The target is the small ribosomal subunit protein eS7 from Microsporidia.

Target sequence: MSTQTEAEMSIAGIIRKHAKDISAPPEVFDKISIQIIICDGGEKIMVVKVPRSILHGVQMNYSNIIKAAKQQFHDYYIMFVRNFEAEGGGKTMTKRKAKEVEEVWLANACFPFLLTGTRTDVRGVDDMVVNVLLERRTSLSRAEMDAIGAALHGLLGKNYIVDVNHHTKN

Starting minibinder: MVIIEYEYDKKNRMYYVRVYVDSDDYPGLIIEYPYPRFQDLLDNFGWMLDDAKSKLNDETYNKARKLMLKLYDTVS

This is the structural model for those sequences.
Amino acid sequence: MSTQTEAEMSIAGIIRKHAKDISAPPEVFDKISIQIIICDGGEKIMVVKVPRSILHGVQMNYSNIIKAAKQQFHDYYIMFVRNFEAEGGGKTMTKRKAKEVEEVWLANACFPFLLTGTRTDVRGVDDMVVNVLLERRTSLSRAEMDAIGAALHGLLGKNYIVDVNHHTKN
Amino acid sequence: MVIIEYEYDKKNRMYYVRVYVDSDDYPGLIIEYPYPRFQDLLDNFGWMLDDAKSKLNDETYNKARKLMLKLYDTVS
Repeated sequence: MSTQTEAEMSIAGIIRKHAKDISAPPEVFDKISIQIIICDGGEKIMVVKVPRSILHGVQMNYSNIIKAAKQQFHDYYIMFVRNFEAEGGGKTMTKRKAKEVEEVWLANACFPFLLTGTRTDVRGVDDMVVNVLLERRTSLSRAEMDAIGAALHGLLGKNYIVDVNHHTKN
Repeated sequence: MVIIEYEYDKKNRMYYVRVYVDSDDYPGLIIEYPYPRFQDLLDNFGWMLDDAKSKLNDETYNKARKLMLKLYDTVS
């Protein structure tokens, strides 16, 4: 039985409508959950956590899904990330699993733009920043990149700065 | 000033550890340690500490060592 919020049911409906090529049982869509992050300036971020089995289909239909989602949730920056909680497992997270979650969520949060790398600057024992470097052709505004950084902070707890990699020579 | 930088370059599949020093003794010094695999970086972390020690005076190395160990604890 689903215990989803109204927003979660609405997003699930949008995905089902615009990604009909997803051949997953209906109960998989009941595992879509939403985490809301509110930034210091009042900007709202909707992190839609999607089961692994349908995430690829969401990404393949991203343009249609995001257009419909923005019509209903126009005040939100919206992203789709893998729902690791829906995959089960114990409460204990190994360092290897934590690294996998970070790598996946970094890539998911930046979709559809490509992550070209990360750069972690250690300036003090309590002063670390992870620079998330996107491909040069990225068309995100500073505000949108800041929203991604805030979402990653809410998801992973580290300090992220999202930026375009201007030093890529290739 | 001392900054330790860890970078993953996905395009070239390279991992880097860098020691940046900008001080009167070392104006704009960069020491870079490239690795093709993350495990090589972990396995050689002690060597990087030894190499940094050989290239820096005691005061600068002590600052760099502290930050390099913080990086290791974070990424390993």

Every structure and binding outcome here is a computational prediction, and none comes from an assay.

## D73E

We begin with D73E, in the binder's second helix, and predicted binding stays about the same. The aspartate only grazes target K95, while the longer glutamate variant makes a hydrogen bond to it through the backbone. That brings no clear benefit, so the starting design remains the current lead.

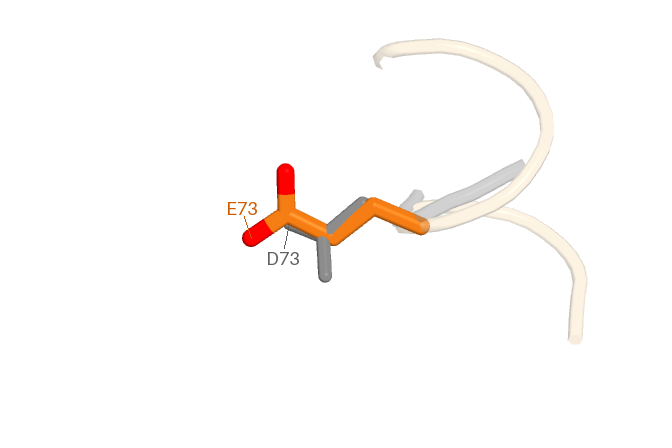
D73E has no target residue near enough to draw; close-ups show the old side chain in gray, the new one in orange and target residues in blue. These views use one predicted model apiece and draw its polar contacts as dashes; the discussion ignores those that don't recur across predictions.

## L67W

In the same helix, L67W is a far poorer predicted binder. The leucine rests against target V122, R123 and G124, but with tryptophan the binder cannot be placed reliably. The large ring probably does not fit there.

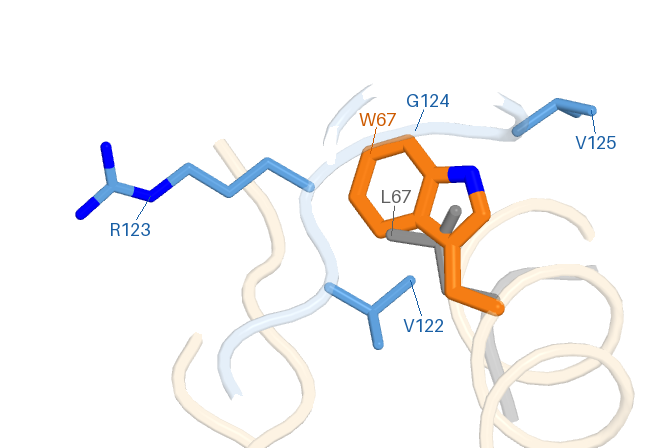
L67W beside target V122, R123, G124 and V125.

## L67Q

What about L67Q? Predicted binding is essentially unchanged, although the binder sits differently. In place of the leucine's contacts around target V122, the glutamine lies against target I38 and hydrogen-bonds to the backbone of I38 and C39. We therefore cannot conclude that glutamine suits the original site, and we keep the leucine.

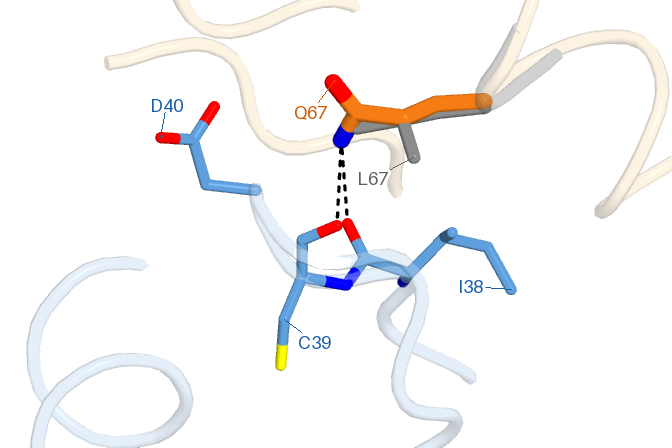
L67Q with target I38, C39 and D40, the old binder superimposed on the new pose.

## S76W

S76W, at the binder's C-terminus, makes little difference to predicted binding. The serine brushes target K95, and the tryptophan finds no lasting partner. Nearby, binder K70 gains a hydrogen bond to the backbone of target V125, and binder V75 replaces T74 against target M128. We leave this mutation behind.

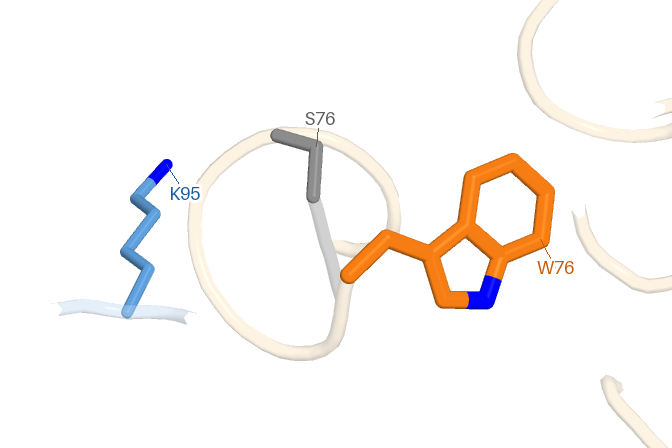
S76W near target K95.

## I4K

Moving to the binder's first strand, I4K is predicted to diminish binding sharply. The backbone of I4 hydrogen-bonds to that of target V122, as part of a pairing between binder and target strands. With lysine, no dependable arrangement emerges. Lysine has the same backbone groups, so perhaps the branched, nonpolar isoleucine is needed to hold the strand in position.

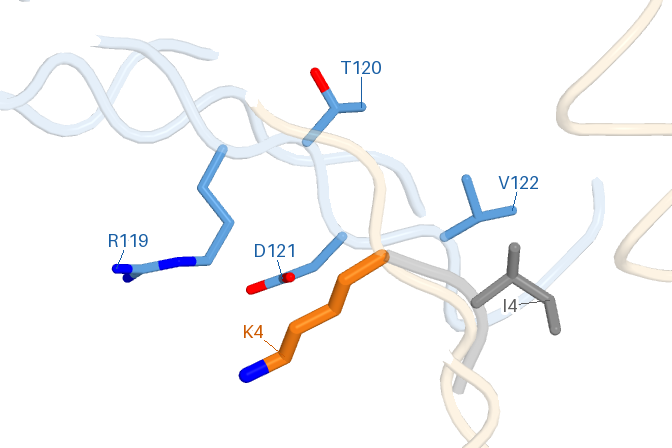
I4K superimposed on the earlier pose, with target R119, T120, D121 and V122.

## I4Y

At the same position, I4Y gives a poorer predicted binder. Again the placement is uncertain, so we cannot say whether the backbone bond to target V122 survives. Tyrosine costs less than lysine, but both results suggest a preference for a compact hydrophobic side chain.

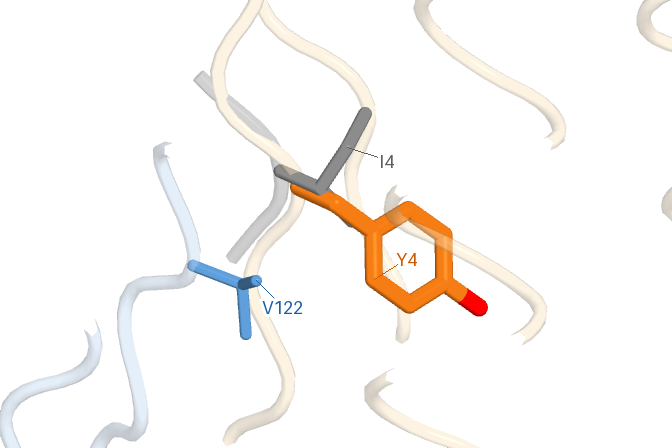
I4Y next to target V122.

## E5D

One residue along, E5D is predicted to diminish binding. The glutamate has mixed surroundings: it lies against target R119 and forms a salt bridge with it, but is also close to the negative charge of target D121. The shorter aspartate still touches R119 and loses the salt bridge. It seems to give up the attraction while keeping the repulsion.

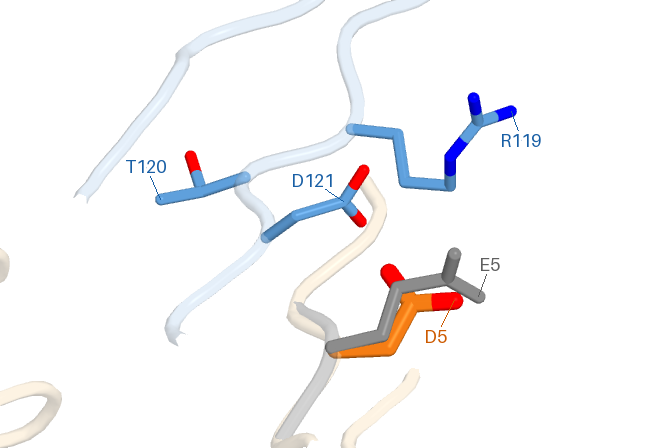
E5D with target R119, T120 and D121.

## E5Q

Now take E5Q, which is predicted to boost binding. Glutamine also gives up the salt bridge while staying against target R119. Its neutral amide, however, hydrogen-bonds to target D121, where the two acidic side chains each faced a like charge. Relieving that repulsion and adding the bond apparently outweigh the lost bridge. This mutant becomes the current lead.

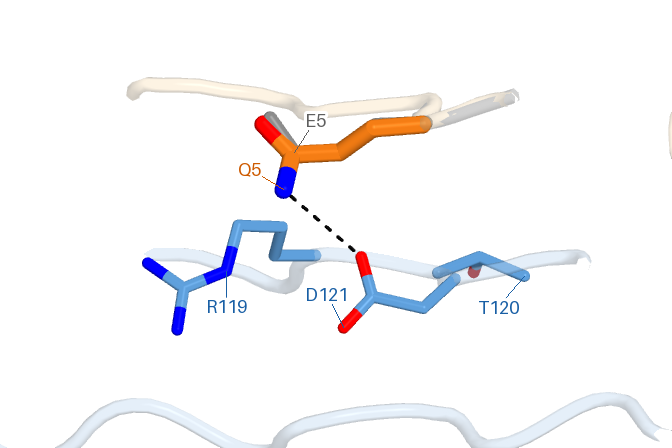
E5Q with target R119, T120 and D121.

## K11V

Adding K11V, in the loop after the first strand, gives a far better predicted binder. The lysine hydrogen-bonds to the backbone of target K169, whereas the valine settles against target T116. Binder K10 already makes a backbone bond with T116, so a small nonpolar neighbor may steady this end of the pairing. The current lead now carries E5Q+K11V.

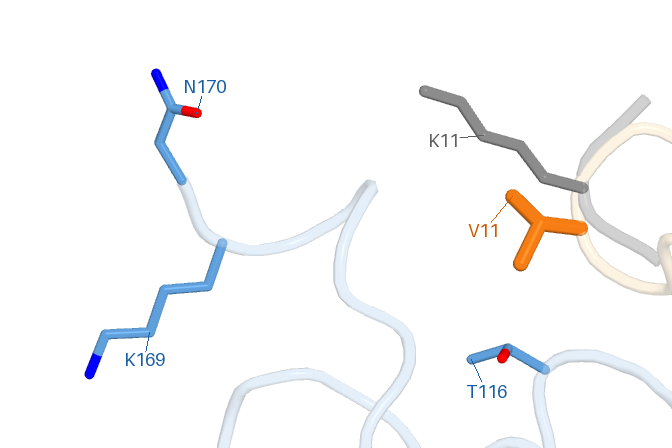
K11V with target T116, K169 and N170.

## K70Y

Back in the second helix, K70Y is predicted to bind about as well as the current lead. The lysine touches target V125 and M128, and the tyrosine keeps those contacts and reaches V122 too. Covering more of this hydrophobic patch brings no evident gain, so the lysine stays.

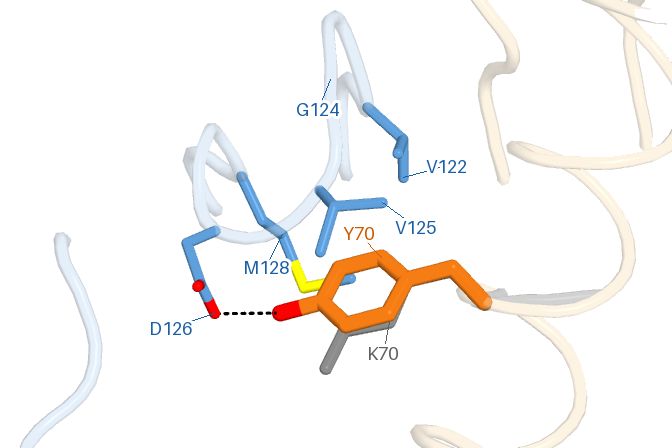
K70Y among target V122, G124, V125, D126 and M128.

## Y8F

Y8F removes a hydroxyl from the first strand, and predicted binding holds level. Either residue makes the backbone hydrogen bond to target T118, and in the mutant binder K70 picks up contact with target V122. The hydroxyl looks dispensable, but the current lead is unchanged.

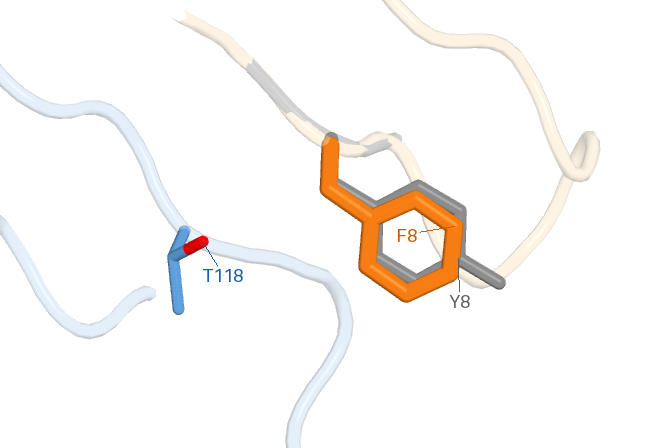
Y8F beside target T118.

## K70R

With K70R, we see no appreciable shift in predicted binding. Arginine retains the contacts with target V125 and M128, adds V122, and hydrogen-bonds to the backbone of V125. Lysine, tyrosine and arginine all fare alike here, which reminds us that extra contacts need not improve a design. We do not carry it forward.

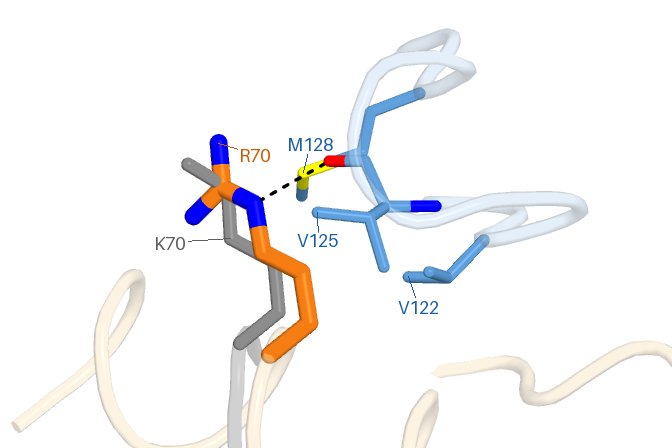
K70R with target V122, V125 and M128.

## E7G

In the first strand, E7G is a much poorer predicted binder. The glutamate lies along target R119 and forms a salt bridge with it, while glycine only skims T118 and R119. The losses spread: binder Q5 comes away from R119, and binder Y8 and K10 lose their backbone bonds to target T118 and T116. The missing bridge and glycine's flexibility may both loosen the strand, and this mutant cannot separate the two.

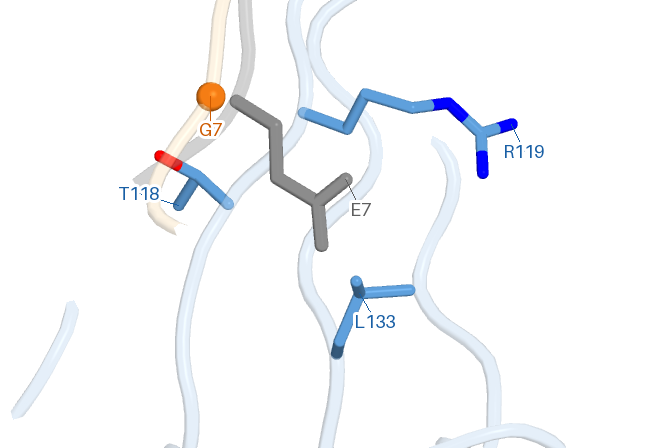
E7G with target T118, R119 and L133.

## V11S

In the loop, V11S is predicted to diminish binding greatly. Unlike valine against target T116, serine holds no stable contact. Binder K10 loses both its packing and its backbone bond with T116, and binder Y8 loses its bond to target T118. Binder K70 gains contact with target V122, which does not compensate. Since valine outperforms both lysine and serine, nonpolar packing here likely anchors the neighboring backbone.

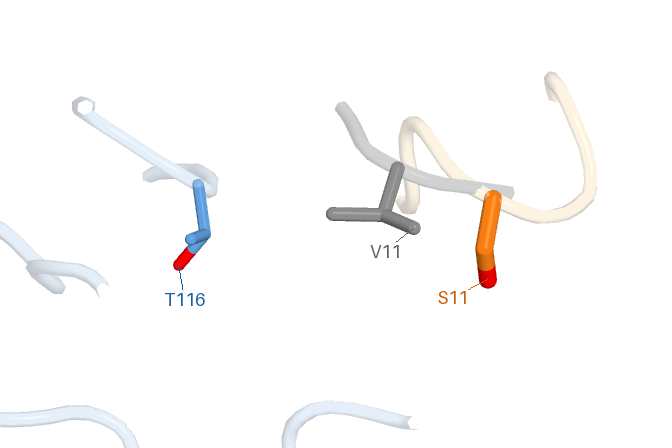
V11S near target T116.

## Y8D

Returning to the first strand, Y8D is a better predicted binder. The backbone bond to target T118 persists, and the aspartate makes no new contact of its own. Elsewhere, binder K10 now nestles against target L115 and G117, and binder K70 meets target V122. That last contact also appears with Y8F, without benefit. Replacing the bulky ring with a small acidic group may let the loop settle closer, though the contacts do not establish the cause. We keep Y8D.

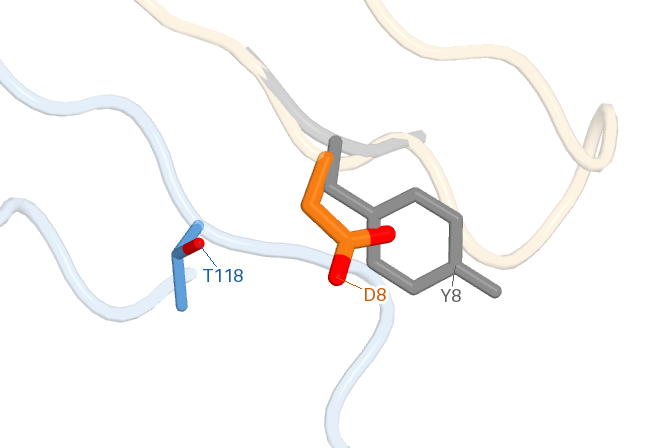
Y8D beside target T118.

## What this target wants

The best design overall carries E5Q+Y8D+K11V and is a far better predicted binder than the start, with a confidently modelled interface.

Final sequence: MVIIQYEDDKVNRMYYVRVYVDSDDYPGLIIEYPYPRFQDLLDNFGWMLDDAKSKLNDETYNKARKLMLKLYDTVS

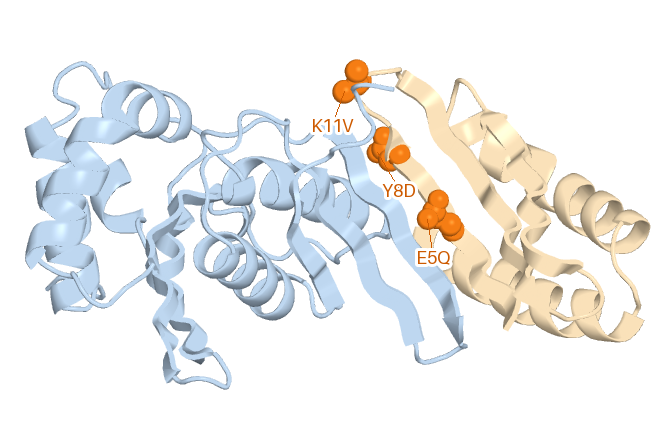
The whole final complex, with the target in pale blue, the binder in pale orange and the side chains of E5Q+Y8D+K11V as orange spheres.

The predictions favor a binder that pairs along the target's strand, with backbone hydrogen bonds from binder I4, Y6, D8 and K10 to target V122, T120, T118 and T116, respectively. Along that stretch of the binder, they favor a compact hydrophobic residue at position 4, a neutral amide at 5 facing target D121, and a glutamate at 7 to bridge to target R119. Aspartate is preferred to an aromatic ring at position 8, and a small nonpolar side chain at 11 suits target T116.

On the binder's second helix, L67, K70, L71 and T74 cover the patch around target V122, V125 and M128, while F38 in the first helix meets target K99. Leucine at position 67 suits this pose, and the mutations tried at 70, 73 and 76 offer no clear gain.

What the predictions disfavor is lysine or tyrosine at binder position 4, a negative charge at 5, glycine at 7, serine or lysine at 11, and tryptophan at 67.